Scientist: The target is a BD-FAE-like domain-containing protein from Bacilli.

Target sequence: MKHSIAGSYHRIAYGEQEDQFGDLRVPEGIGPFPVAIVIHGGFWREKLKLDQMDQFSEALTAQGIATWNIEYRRVGQEGGGWPGTFLDTSQATDFLQTIKESYPIDLNRVVTIGHSAGGHLALWLAGRHRLPQTSILRKNDRPLGLKGAISLAGVCDLKLMYEVHQLRELVSGKNENPTRDLIGGSPSDFQSRYTEGSPIALLPIGIPMTLIHGSLDINVPVGITEEFEKAAKVAGDDITVHLISSSEHFKIVNPETTEWHAVLNETLKLLN

Starting nanobody, numbered sequentially along the chain: EVQLVESGGGLVQAGGSLRLSCVASGIDFSGSIMAWYRQPPGNERDWVATIQRFFKIDADSVKGRFTVSRDNAKNTLYLQMNSLEPEDTATYYCWDYKNNIWGQGTLVTVSS

Computed backbone of the complex, before any changes:
């Protein structure tokens, strides 16, 4: 006889570093629950934290989806950037195998969902099995399989995003390129880091992917998602793209917007 | 040899439209950073818009009225100018960032 459980909230460390933790939200109801790994943005920099996705995570949890809202080391922190930012998201993802020992989650129904820089990482996690055997990003001997990945205005091509940031530097006169800072240099100096870190270079990923992007986005140009869709289709991947003509960078993570319905619907669809 | 040739300038009444073209030769156009600048009579050259691939940045003074674009098959940079005002009167130049090369300019005169 299964018992309904009350909803709960837990902050759990997945590693020894200060920012190697996540917030597990377990729904009220009868488990085991599907899981969404929630990954915040902020151009991989230390300024923004996982709390940017608190309302988003709560809204998904209210729909019967356990949420694993993760923090990770970011540029500006010791060990953040290359490779720590990538390694931390992998470690956080695979830590669900330990979390299952104590919480009623279903590891056969796990998706990643990320916003902006987190959308980059959500797709990257789905594609990490495509990494070369020699890659320093291949640290886990038992990587968790994902049922799908959702990118919300995500950076799915680091080389192209480096060019976007380079153009912004040129026009503004500021020396500010978040993609350069994540990787530790330019694409010409770090070709393998850019290919190993870019979801577009890991195609075919072989896991269903959904990309949702507002056409008015001035933070991450929608053209990045459009180029990814073309490449993914040529590679034979299962991809769904929603381009929202009236939306910008942030509405897609706000549960109080009409954009939320597309996000929830696609999440439930991938989890089935 | 790198060459940039602007065309499409002329006399237009306020509220009107013009489309400027800049044909480039001798450069790898498809990934190039290209820009439009303008020089009003008796004034310094002012930045108008910059484009690389599909991403572009416009000066505030022309935002919503001017659209920079490119056709890589024709090695051509465009500036669509709508809702023209007398203050838009200037010689318009295209510019290639990599080689730091300017075109000869094309004169746009907006009458009130």

Colleague: Nothing here is measured in a lab, as both the structures and the effect of each substitution are computed predictions.

Scientist: In the nanobody's CDR2, Gln52 lies against the target's Leu167. What does Q52K do?

Colleague: The candidate ranks better than the start and becomes the best design so far. Lys52 still touches Leu167 and adds a salt bridge to the target's Glu163. Lysine probably suits this spot because its hydrocarbon stem can rest on the leucine while its positive tip meets the acid.

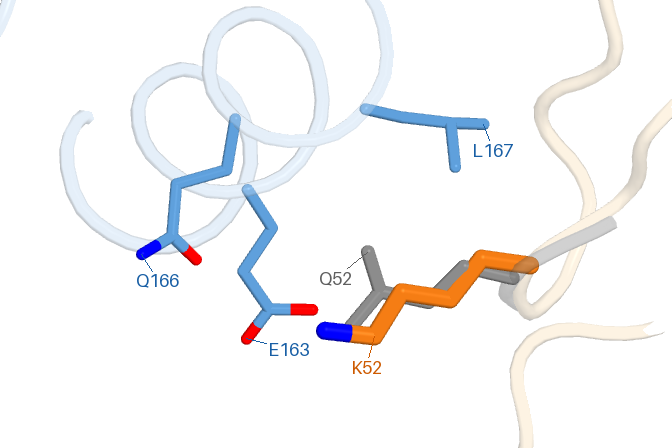
Q52K is shown near the target's Glu163, Gln166 and Leu167, with the old side chain gray, the new one orange and target residues blue. Here and below, any dashes link polar atoms that lie close in one sampled model; only those that persist from model to model count as bonds in the text.

Scientist: Keeping Lys52, what about I57F? That CDR2 isoleucine contacts Leu167, Arg168 and Val171 on a target helix.

Colleague: It ranks higher, so Phe57 is carried forward too. The ring meets the same target residues. My inference is that its broad face covers the leucine, the valine and the arginine's stem more fully.

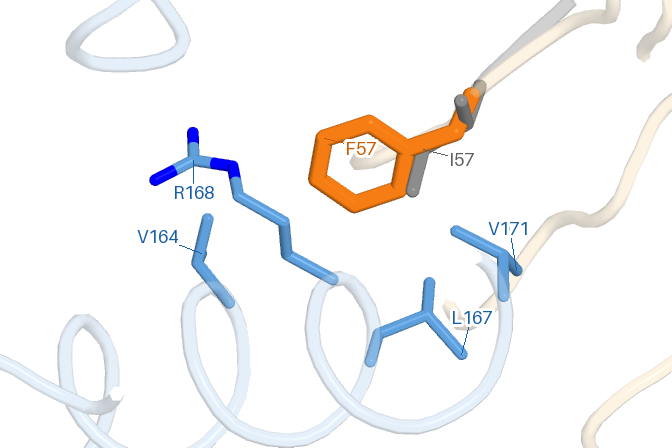
I57F is shown with the target's Val164, Leu167, Arg168 and Val171.

Scientist: Ser32 in CDR1 has no consistent contact with the target. How does S32R fare?

Colleague: About the same as the best design so far, so serine stays. Arg32 finds no lasting partner on the target either, which may be why the extra length and charge make no clear difference.

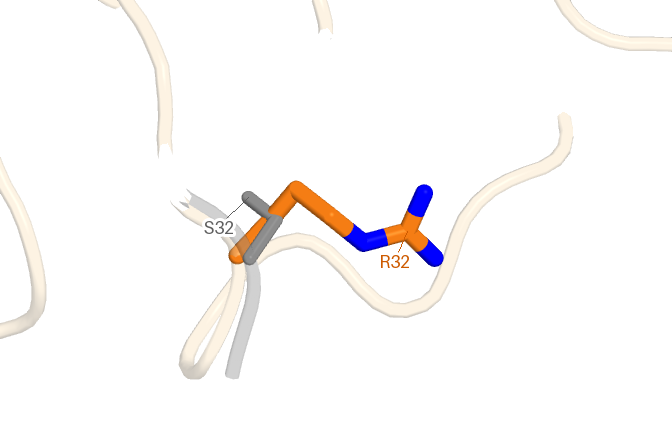
S32R is shown, with no target residue near enough to draw.

Scientist: Its CDR1 neighbor Ile33 rests on the target's Leu167 and Leu170. What happens with I33L?

Colleague: The candidate ranks far worse and is dropped. No reliable bound arrangement is predicted, so I can't describe new contacts. The two side chains are equal in size, but isoleucine branches closer to the backbone, and that shape may matter for fitting against these leucines.

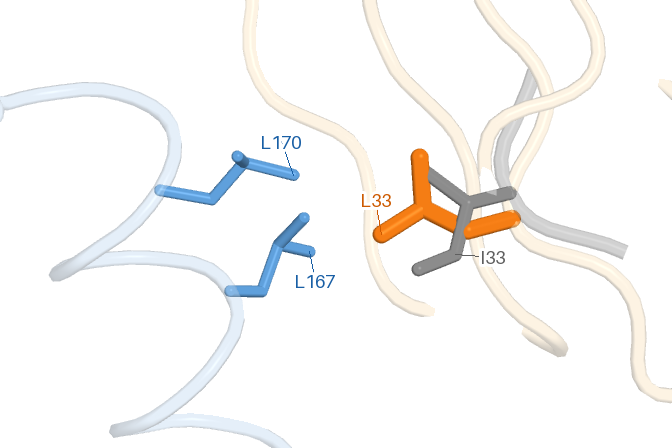
I33L is shown beside the target's Leu167 and Leu170.

Scientist: Phe54 in CDR2 sits among the target's Leu160, Gly223, Ile224 and Glu227, all in helices, and Pro221 in a loop. What about F54I?

Colleague: That is expected to be a much weaker binder than the best design so far, and its placement on the target becomes uncertain. Glycine has no side chain, so a flat ring can lie close to the helix at Gly223. Isoleucine is hydrophobic too, but probably too short and thick to span that surface.

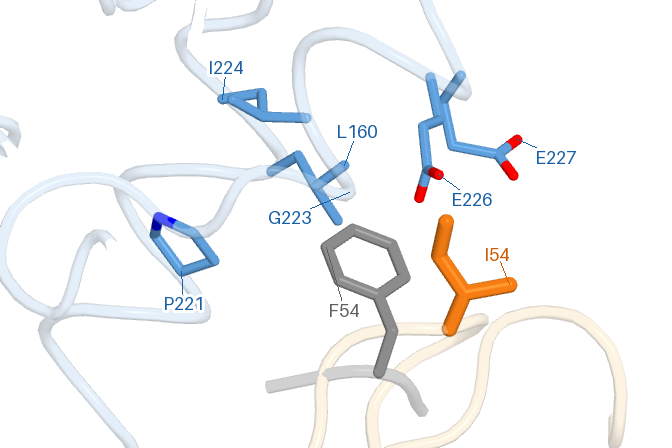
F54I is shown with target residues including Leu160, Pro221, Gly223, Ile224 and Glu227.

Scientist: And F54L, replacing the same ring in that patch around Gly223?

Colleague: It also ranks far lower, with no dependable docking. Moving the branch outward doesn't help, which suggests the site needs the ring's size or flatness as well as its hydrophobicity. Phe54 stays.

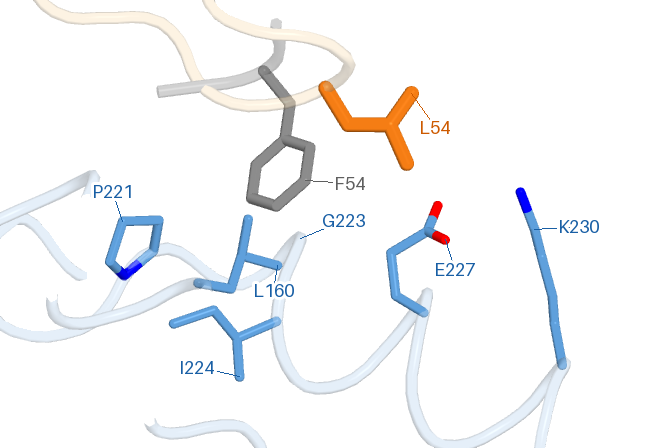
F54L is shown with target residues including Leu160, Pro221, Gly223, Ile224 and Glu227.

Scientist: Back in position 57, the phenylalanine covers the target's Leu167, Arg168 and Val171. What does F57T give?

Colleague: A candidate that ranks far worse and has no settled position on the target. Threonine is small and partly polar, so it likely leaves that patch uncovered. With phenylalanine also ahead of isoleucine, a large nonpolar surface seems to be preferred here.

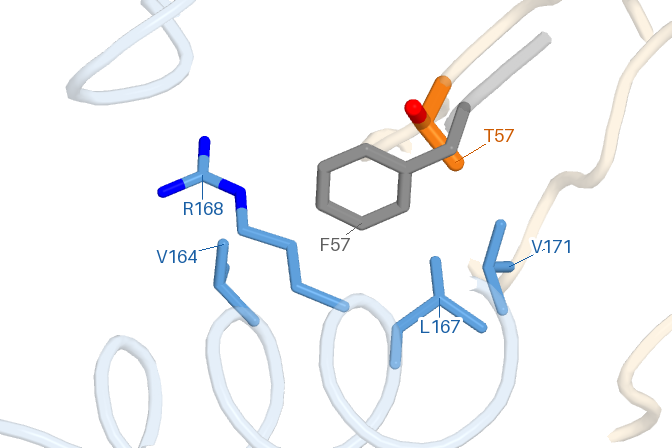
F57T is shown with the target's Val164, Leu167, Arg168 and Val171.

Scientist: In the best design so far, Arg53 of CDR2 only grazes the target's Leu160 and Glu163. How does R53A compare?

Colleague: It ranks far lower, and the complex can't be predicted with confidence. Such light contacts don't explain so large a drop. Arg53 does form a salt bridge with Glu163 in the starting design, so its charge may matter, or it may support the loop's shape. The arginine is kept.

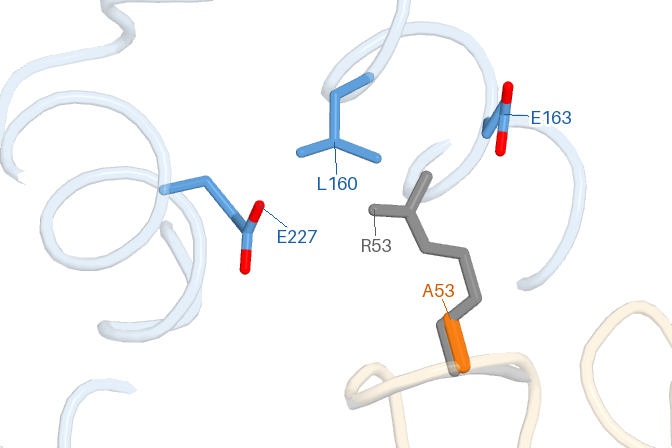
R53A is shown with the variant laid onto the earlier design's pose, near the target's Leu160, Glu163 and Glu227.

Scientist: What if the nanobody's Phe54, with its contacts to Leu160, Pro221 and the helix bearing Gly223, is changed by F54T?

Colleague: A much weaker binder is predicted, again without a trustworthy bound structure. Threonine's hydroxyl could in principle hydrogen-bond to the target's Glu227, but nothing indicates that it does. As with isoleucine and leucine, losing the ring is the likely cause.

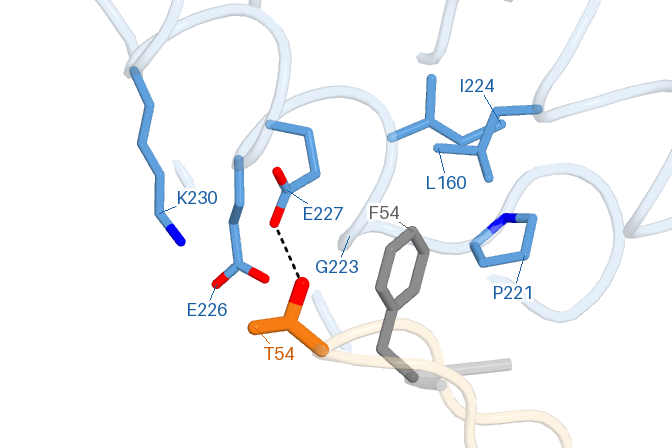
F54T is shown with target residues including Leu160, Pro221, Gly223, Ile224 and Glu227.

Scientist: Thr50 in CDR2 touches the target's Leu167 and Val171, both hydrophobic. What comes of T50L?

Colleague: It ranks far worse, so threonine remains. Leucine matches those neighbors chemically, yet the nanobody no longer docks convincingly. There may be too little room for it between the nanobody and the helix, though that is a guess without a reliable structure.

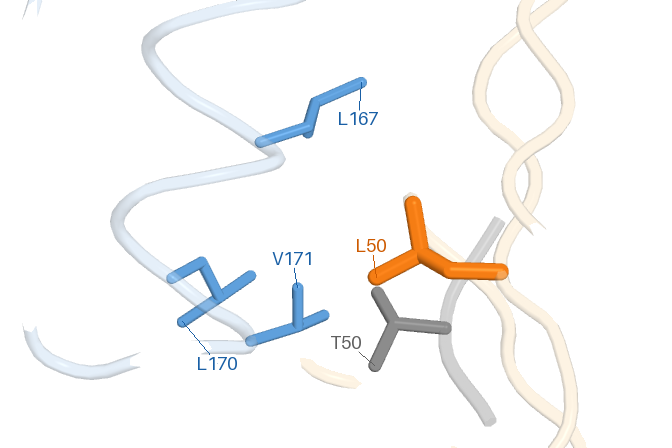
T50L is shown with the target's Leu167, Leu170 and Val171.

Scientist: Phe55 in CDR2 lies against the target's Leu160, Glu163, Val164, Leu167 and Pro221. What about F55L?

Colleague: This candidate falls far lower in the ranking and is set aside. Where it would sit is unclear. The ring reaches both the helix and the loop at Pro221, and a smaller aliphatic side chain probably can't bridge the two as well.

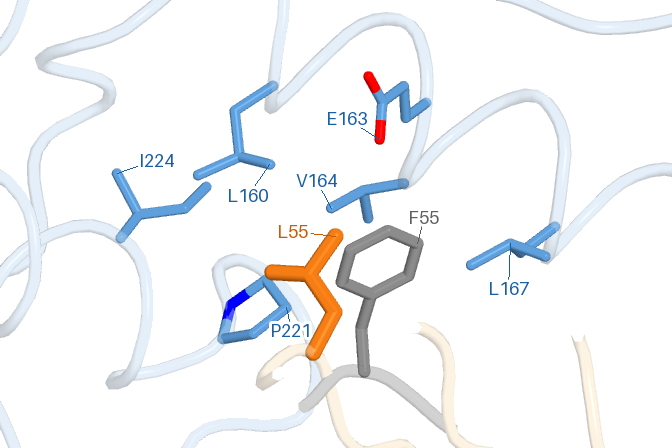
F55L is shown with the target's Leu160, Glu163, Val164, Leu167, Pro221 and Ile224.

Scientist: Over in CDR3, Tyr97 leans on the target's Leu170. How does Y97W do?

Colleague: It ranks worse than the best design so far, so Tyr97 stays. Trp97 still meets Leu170 and gains no new partner. The contacts don't account for the decline, though the larger ring system may fit less comfortably.

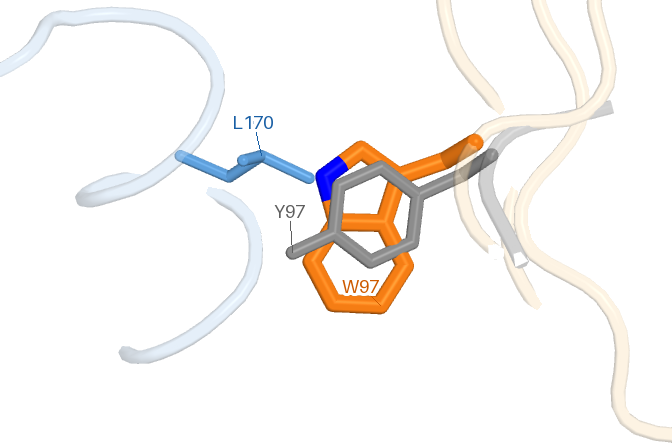
Y97W is shown next to the target's Leu170.

Scientist: Lys56 lies between the CDR2 residues Phe55 and Phe57, with no persistent target contact. What does K56S do?

Colleague: It ranks better, and Ser56 joins Lys52 and Phe57 in the best design so far. Serine makes no regular contact with the target either, so the gain has no direct explanation at the interface. It might help the loop position the neighboring rings, or removing a positive charge might matter.

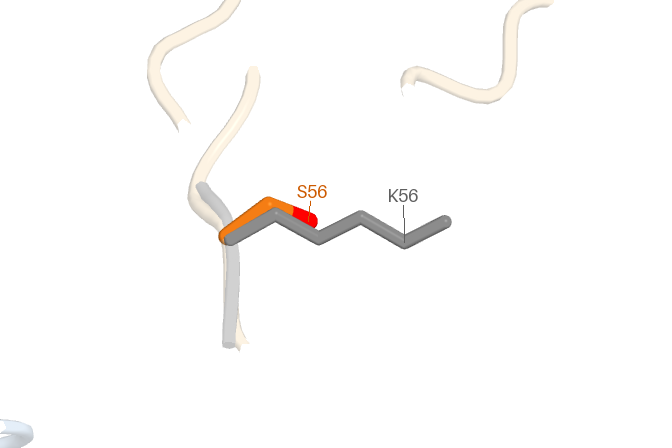
K56S is shown, with no target residue within drawing range.

Scientist: With Ser56 in place, Phe54 still contacts the target's Leu160, Pro221, Gly223, Ile224 and Glu227. How does F54T fare on this background?

Colleague: Once more it ranks far lower, and no binding position can be trusted. Whatever Ser56 contributes, it doesn't appear to make up for the missing ring, so Phe54 is retained.

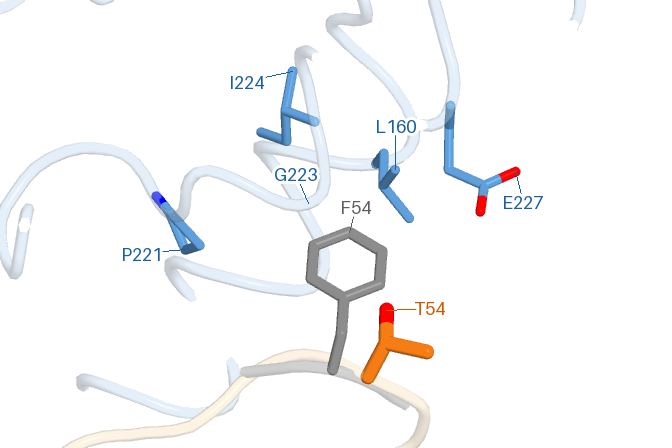
F54T on the Ser56 design is shown with the target's Leu160, Pro221, Gly223, Ile224 and Glu227.

Scientist: In that same Ser56 design, Phe55 touches the target's Glu163, Val164, Leu167 and Pro221. What about F55I?

Colleague: It is expected to be a much weaker binder and isn't kept. Ile55 holds on to Glu163, Val164 and Leu167 but misses Pro221, and the nanobody's Arg53 loses its contact with Leu160. Together with the leucine result, this suggests that the ring's reach matters and may also steady nearby contacts.

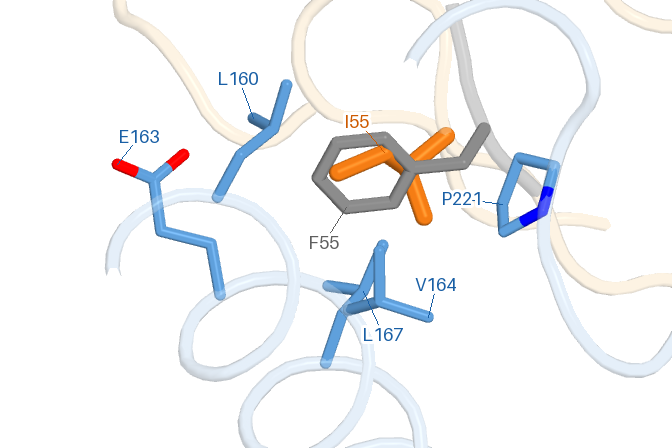
F55I is shown with the target's Leu160, Glu163, Val164, Leu167 and Pro221.

Scientist: Which design comes out best overall?

Colleague: The one with Q52K/K56S/I57F. It ranks far better than the start and its interface is predicted with confidence, although whether it really binds is unknown.

Final nanobody: EVQLVESGGGLVQAGGSLRLSCVASGIDFSGSIMAWYRQPPGNERDWVATIKRFFSFDADSVKGRFTVSRDNAKNTLYLQMNSLEPEDTATYYCWDYKNNIWGQGTLVTVSS

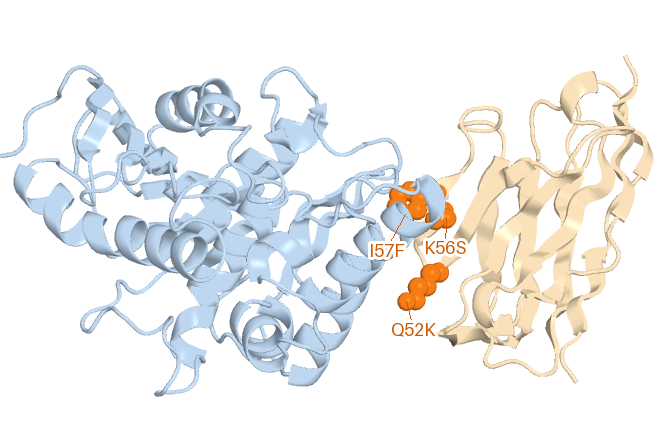
The whole final complex is shown with the target pale blue, the nanobody pale orange and the side chains that differ from the start as orange spheres.

Scientist: So what does this target want from a binder?

Colleague: The predictions favor close cover of a largely hydrophobic, helical surface, mostly by CDR2. The nanobody's Phe54 fills the patch around Leu160, Gly223 and Ile224, Phe55 spans from Val164 and Leu167 to Pro221, and Phe57 covers Leu167, Arg168 and Val171. Long, positive side chains suit positions 52 and 53, where lysine and arginine both form salt bridges with the target's Glu163 in the final design.

Around these, the predictions favor Ile33 against the target's Leu167 and Leu170, the compact Thr50 against Val171, and Tyr97 against Leu170. The framework's Trp47 also touches Val171, but no candidate varies it. Away from direct contact, serine is preferred to lysine at 56, while arginine at 32 adds nothing evident.

The changes to avoid are smaller, nonaromatic residues at 54, 55 and 57, alanine at 53, extra bulk at 50 or 97, and even leucine for isoleucine at 33. Hydrophobicity alone doesn't seem to be enough on this surface, where size and shape also have to match.